Biochemist: The target is the FAD-binding FR-type domain of fruit protein pKIWI502 from Actinidia deliciosa: YIWTPVPISRVLPAAAESLFKVIVDLSRSPDLVYNFVSPGQYVQIRIPEAIVNPPPRPAYFYIASPPSLVKKNLEFEFLIRSVPGTTSEVLCSLKEGDVVDLTQIIGRGFDI

The starting minibinder has 64 residues: MEEIKEDMKLKTKKGIIESILAPKPKDSDNPLYLLWDKKTGKLLQAYEKKDGKLVPITLKPTNQ

Co-folded model of the target and the binder:
């Protein structure tokens, strides 16, 4: 995998109980925007040691925003349940400007 | 390819939406099932599995 550092743009509650919309800024990462073409494509997200040491294991997340919105806003949205002891928990605790690592786009999506 | 997904039809007042229900990606810590509109790629609904049943999550409005 190739890891690309990207900043958190916003973390917003998305439902009652520990569900969050986590949004990352891709304005400096055009290859990730360009390569996201289909819903059902996903990435791994890794927490840098600067945030948590040792970091939790990298985890896979679907990109929850459609490609058209991603191209418009230059952001990925993720819908994440905070789960204790996981990358998901750390992601839900972050704030604007915190930096995390994303892999390249993975999978073909849900097509056909 | 290792992901389990199911085509679904969602009935609405405007007709039937062709959709896909997908479990979390393999090795994800995120325990959500996501329902997607096949035509637009828009996320329609999120679910959690409780006692073998998918229970819909009431999402907050995302007008921002």
């Amino acid at each position: 995998y190739i890891w690309t550092p990207v900043p958190i743009s916003r973390v917003l509650p998305a439902a009652a109980e520990s569900l969050f919309k986590v949004i990352v800024d891709l304005s400096r990462s055009p290859d990730l925007v360009y390569n996201f073409v289909s819903p059902g494509q996903y990435v791994q997200i890794r927490i840098p040691e600067a945030i948590v040491n040792p970091p939790p294991r990298p985890a896979y997340f679907y990109i929850a925003s459609p490609p058209s919105l991603v191209k418009k806003n230059l952001e990925f949205e993720f819908l994440i349940r905070s789960v204790p002891g996981t990358t998901s928990e750390v992601l839900c605790s972050l704030k604007e400007g915190d930096v995390v690592d994303l892999t390249q786009i993975i999978g073909r999506g849900f097509d056909i | 390819m290792e992901e389990i997904k199911e085509d679904m039809k969602l009935k609405t007042k405007k007709g039937i939406i062709e959709s896909i229900l997908a479990p979390k990606p393999k090795d994800s810590d995120n325990p959500l099932y996501l329902l997607w509109d096949k035509k637009t790629g828009k996320l329609l609904q999120a679910y959690e599995k409780k006692d073998g049943k998918l229970v819909p999550i009431t999402l907050k409005p995302t007008n921002q």

Where is the site?

Structural biologist: It spans target strand residues, including Tyr42, Tyr60 to Tyr62 and Leu79 to Arg81, and loops around Ala14 and Phe110. Every structure and outcome here is predicted by computation, not measured.

Biochemist: Should aspartate in place of binder Pro23 and alanine in place of Asp29 go forward?

Structural biologist: Predicted binding seems unaffected, so the start remains the current lead. Neither design docks reliably, leaving no contacts to interpret.

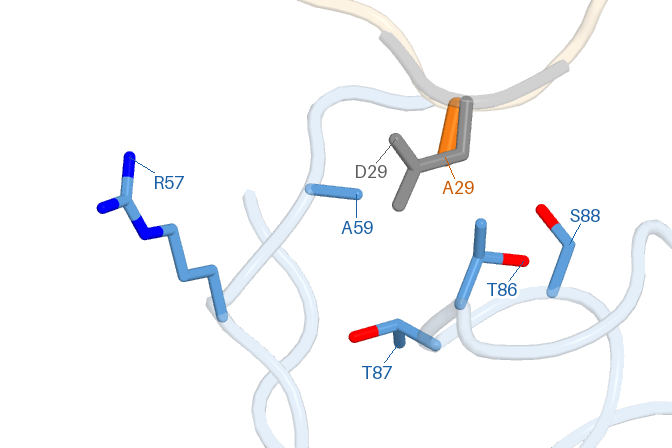
Alanine (orange) in place of Asp29 (gray), with target Ala59, Thr86 and Thr87 (blue). Each close-up shows one of several predicted models, with close polar atoms joined by dashes; the text counts only contacts that most of the models share.

Biochemist: Does phenylalanine in place of Leu34, with isoleucine in place of Thr40, cost affinity?

Structural biologist: No, predicted affinity is about the same. These strand and loop changes leave the placement uncertain, and neither is kept.

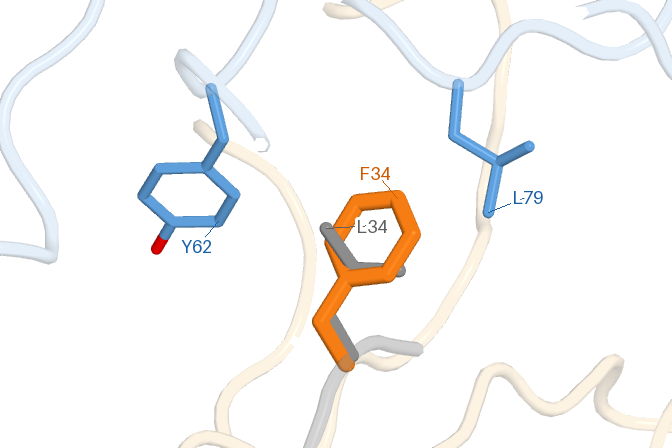
Phenylalanine in place of Leu34, with target Tyr62 and Leu79.

Biochemist: Evaluate leucine in place of Pro25 with phenylalanine in place of Trp36.

Structural biologist: The pair probably far outperforms the start, and both are kept. A defined interface appears: loop residue Leu25 nestles against target Tyr42, Tyr60, Phe61 and Tyr62, while strand residue Phe36 meets target Ala64 and Phe110. Hydrophobic burial plausibly helps, though the credit cannot be divided.

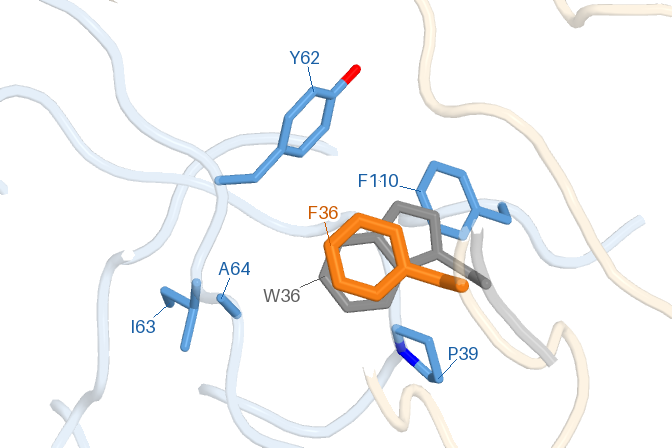
Phenylalanine in place of Trp36, with target Ala64 and Phe110.

Biochemist: Do tryptophan in place of Glu2 and phenylalanine in place of Lys26 make a stronger partner?

Structural biologist: No, a weaker one is predicted. Neither loop position gains contacts, and binder Asn30 loses target Ile80.

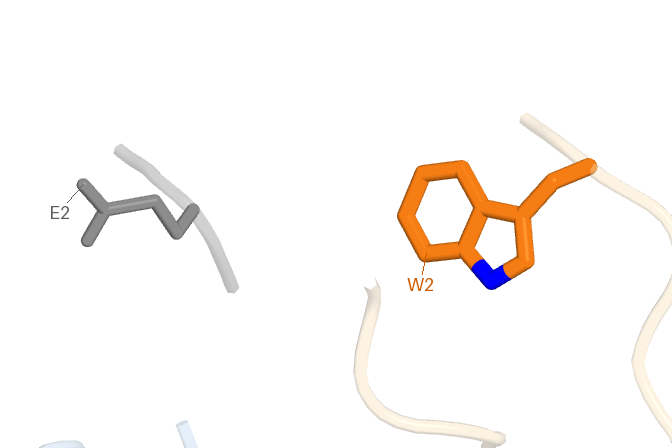
Tryptophan in place of Glu2, with the old binder overlaid on the new pose.

Biochemist: Is binding better or worse with isoleucine in place of Ala22 and valine in place of Asn30?

Structural biologist: Far worse, by prediction. Asn30 hydrogen-bonds to the backbone of target Leu79 and Arg81, which valine's side chain cannot do. Position 22 also loses target Phe110, so either change could be responsible.

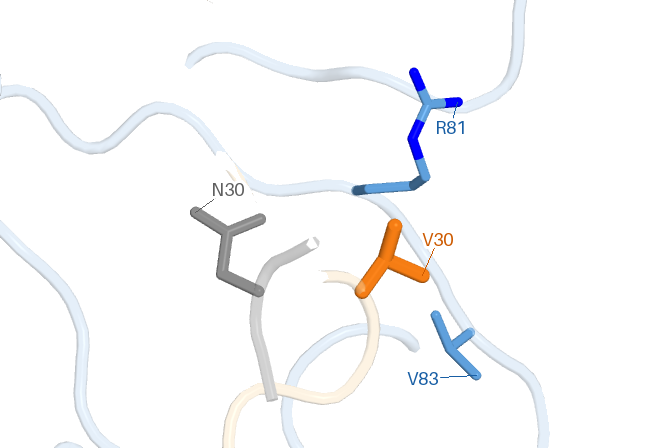
Valine in place of Asn30, overlaid in the new pose, with target Arg81 and Val83.

Biochemist: What do histidine in place of Leu34 and phenylalanine in place of Lys60 do to the complex?

Structural biologist: They strengthen it in the model, and both carry forward. The contacts hardly explain why: position 34 still only grazes the target, and position 60 still lies against target Ala14 and Ala15, keeping its backbone hydrogen bond.

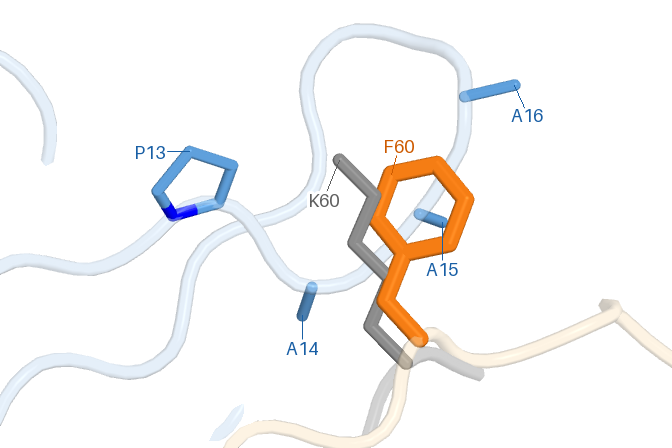
Phenylalanine in place of Lys60, with target Pro13 to Ala16.

Biochemist: Should proline in place of Glu3 and phenylalanine in place of Lys5 go forward?

Structural biologist: Yes, predicted binding improves greatly, making this the current lead. Neither charged loop residue had a lasting contact. Now Pro3 meets target Tyr42 and Tyr62, and Phe5 covers target Gly40 and Gly109, whose lack of side chains may let a ring lie close.

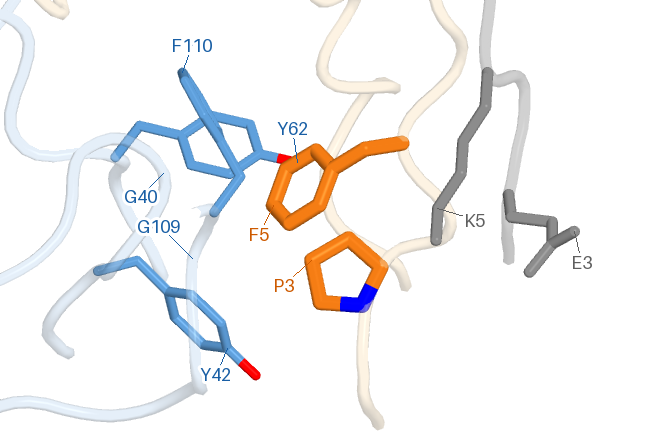
Proline and phenylalanine in place of Glu3 and Lys5, with target Gly40, Tyr42, Tyr62 and Gly109.

Biochemist: Does arginine in place of Asp29, with histidine in place of Glu48, lose affinity?

Structural biologist: Yes, predicted affinity falls. Asp29's hydrogen bond to the target Thr87 backbone disappears, as does Glu48's salt bridge with target Arg81. Acidic groups seem to suit this region.

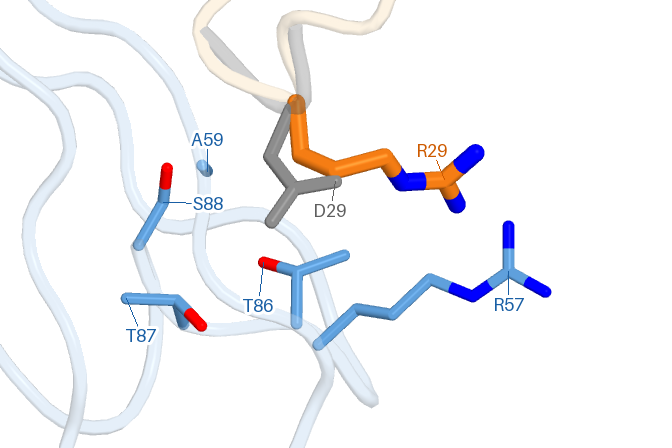
Arginine in place of Asp29, with target Thr86, Thr87 and Ser88.

Biochemist: How does lysine in place of Phe5, with tyrosine in place of Leu32, compare?

Structural biologist: It probably falls far below the current lead. Lys5 leaves the glycines for target Phe110. In its loop, Tyr32 gains a hydrogen bond to target Arg81 but gives up leucine's contacts with target Leu79 and Ile80.

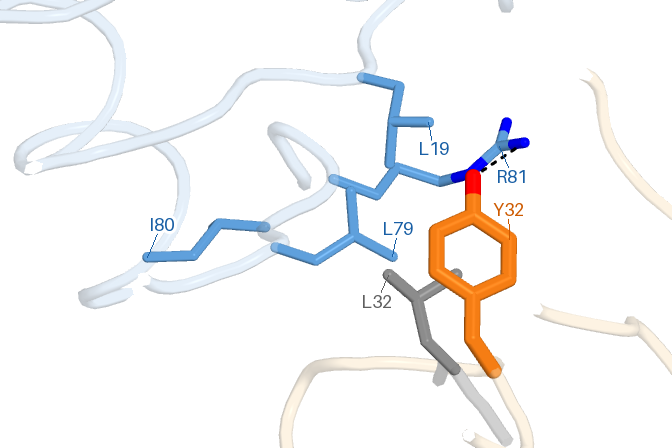
Tyrosine in place of Leu32, with target Leu19 and Leu79 to Arg81.

Biochemist: Do serine in place of His34 and threonine in place of Ile57 give a stronger partner?

Structural biologist: No, a weaker one is expected. These smaller side chains only brush target Tyr62 and Leu19, respectively, where their predecessors sat snugly. Binder Phe60 also loses its backbone hydrogen bond.

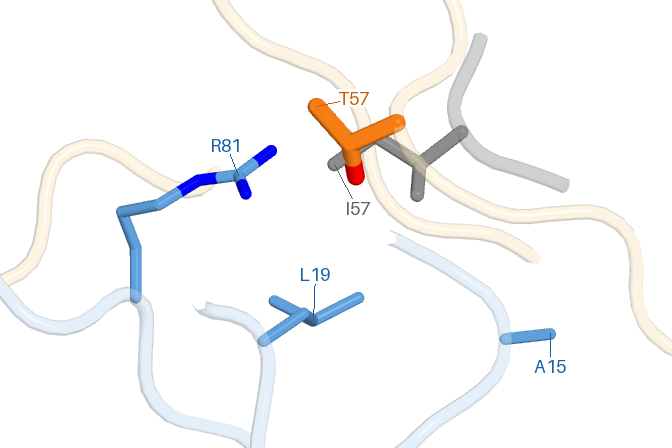
Threonine in place of Ile57, with target Ala15, Leu19 and Arg81.

Biochemist: Is binding better or worse with glutamate in place of Asp27 and tyrosine in place of Leu32?

Structural biologist: Much worse in the model. Position 27 stays peripheral, while Tyr32 again loses target Leu79 and Ile80. Tyrosine may be too bulky here, though neither round isolates it.

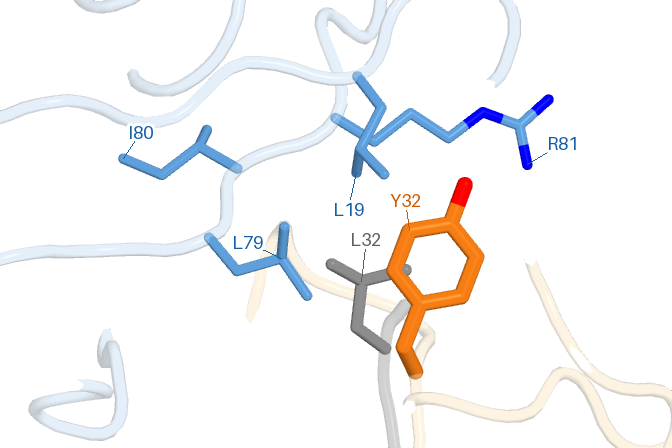
Tyrosine in place of Leu32, with target Leu19, Leu79, Ile80 and Arg81.

Biochemist: What do methionine in place of Asp37 and isoleucine in place of Ala46 do?

Structural biologist: They sharply weaken the predicted complex, which no longer docks reliably. Both original strand residues merely skim the target, so their contacts don't explain it.

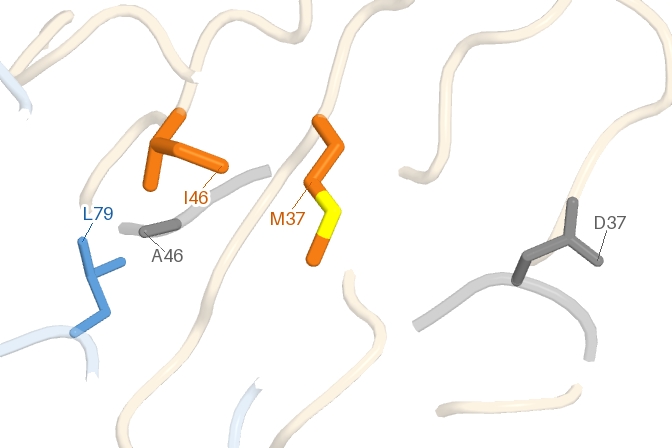
Methionine and isoleucine in place of Asp37 and Ala46, overlaid on the earlier pose, with target Leu79.

Biochemist: Should aspartate in place of Ser28 and proline in place of Phe60 be kept?

Structural biologist: No, they undermine predicted binding. Position 28 loses its hydrogen bond to the target Tyr60 backbone. Binder position 60 loses its backbone bond with target Ala14, perhaps because proline lacks an amide hydrogen.

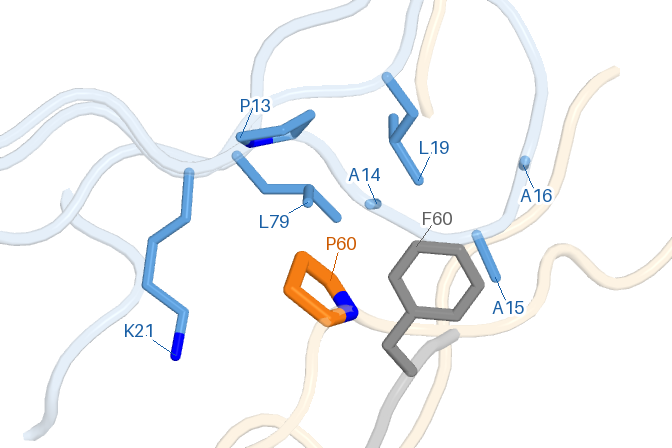
Proline in place of Phe60, with target Ala14, Lys21 and Leu79.

Biochemist: Does leucine in place of Phe5, with lysine in place of Thr58, cost affinity?

Structural biologist: Yes, a large loss is predicted. Leu5 retains both glycine contacts, so the cause may lie elsewhere. Binder Lys58 and Leu59 form backbone bonds with target Ala16 and Ala15 while Phe60 loses its own, suggesting a shifted loop.

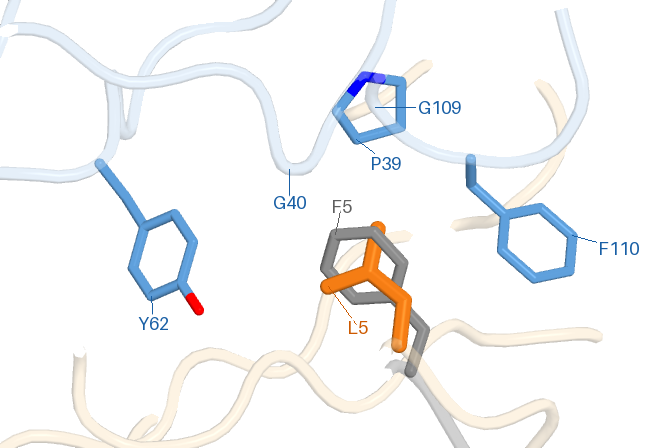
Leucine in place of Phe5, with target Gly40, Gly109 and Phe110.

Biochemist: Evaluate histidine in place of Phe5 with arginine in place of Leu25.

Structural biologist: The pair probably underperforms by a wide margin. His5 trades the glycines for target Phe110, and Arg25 loses target Phe61, bringing charge into a patch that may prefer hydrocarbon.

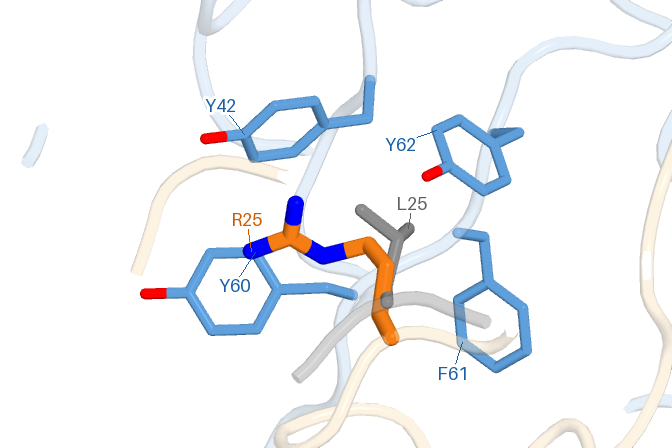
Arginine in place of Leu25, with target Tyr42 and Tyr60 to Tyr62.

Biochemist: Does tryptophan in place of both Pro23 and Asn30 make a stronger partner?

Structural biologist: No, a weaker one, by prediction. Position 23 keeps its backbone hydrogen bond to target Tyr62. Trp30 rests on target Arg81 and Val83 but, like valine, forfeits asparagine's hydrogen bonds.

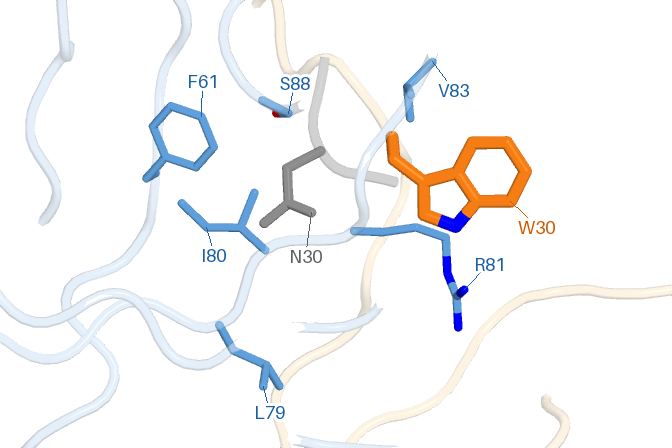
Tryptophan in place of Asn30, with target Leu79, Arg81 and Val83.

Biochemist: Which design comes out best overall?

Structural biologist: The round seven design, predicted to bind far better than the start, carries Pro3, Phe5, Leu25, His34, Phe36 and Phe60: MEPIFEDMKLKTKKGIIESILAPKLKDSDNPLYHLFDKKTGKLLQAYEKKDGKLVPITLFPTNQ

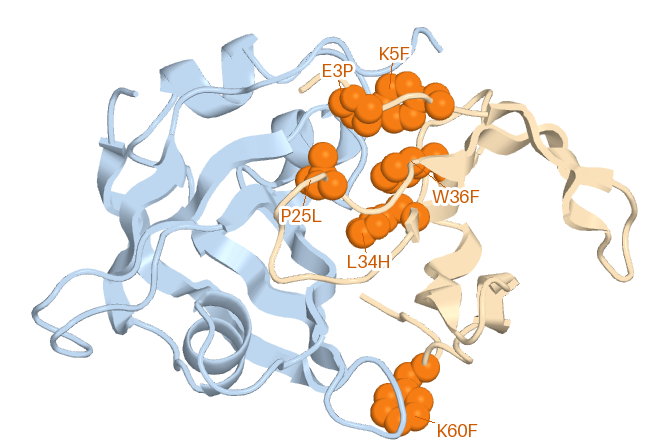
The final complex, with the target pale blue, the binder pale orange and changed side chains as orange spheres.

Biochemist: What does this target want from a binder?

Structural biologist: The changes came in pairs, so individual roles are inferred. The predictions favor nonpolar Pro3 and Leu25 against the target's aromatic cluster, Phe5 over its glycines, and Phe36 beside target Ala64 and Phe110. They also favor aliphatic Leu32 and Ile57 against target Leu19, and Phe60 along the target's Ala14 loop with its backbone bond intact.

Among the binder's polar residues, they favor short side chains at Ser28, Asp29 and Asn30 that hydrogen-bond to the target's backbone, and acidic Glu48 opposite target Arg81. They argue against valine or tryptophan at 30, tyrosine at 32, positive charge at 5, 25 or 29, and proline at 60.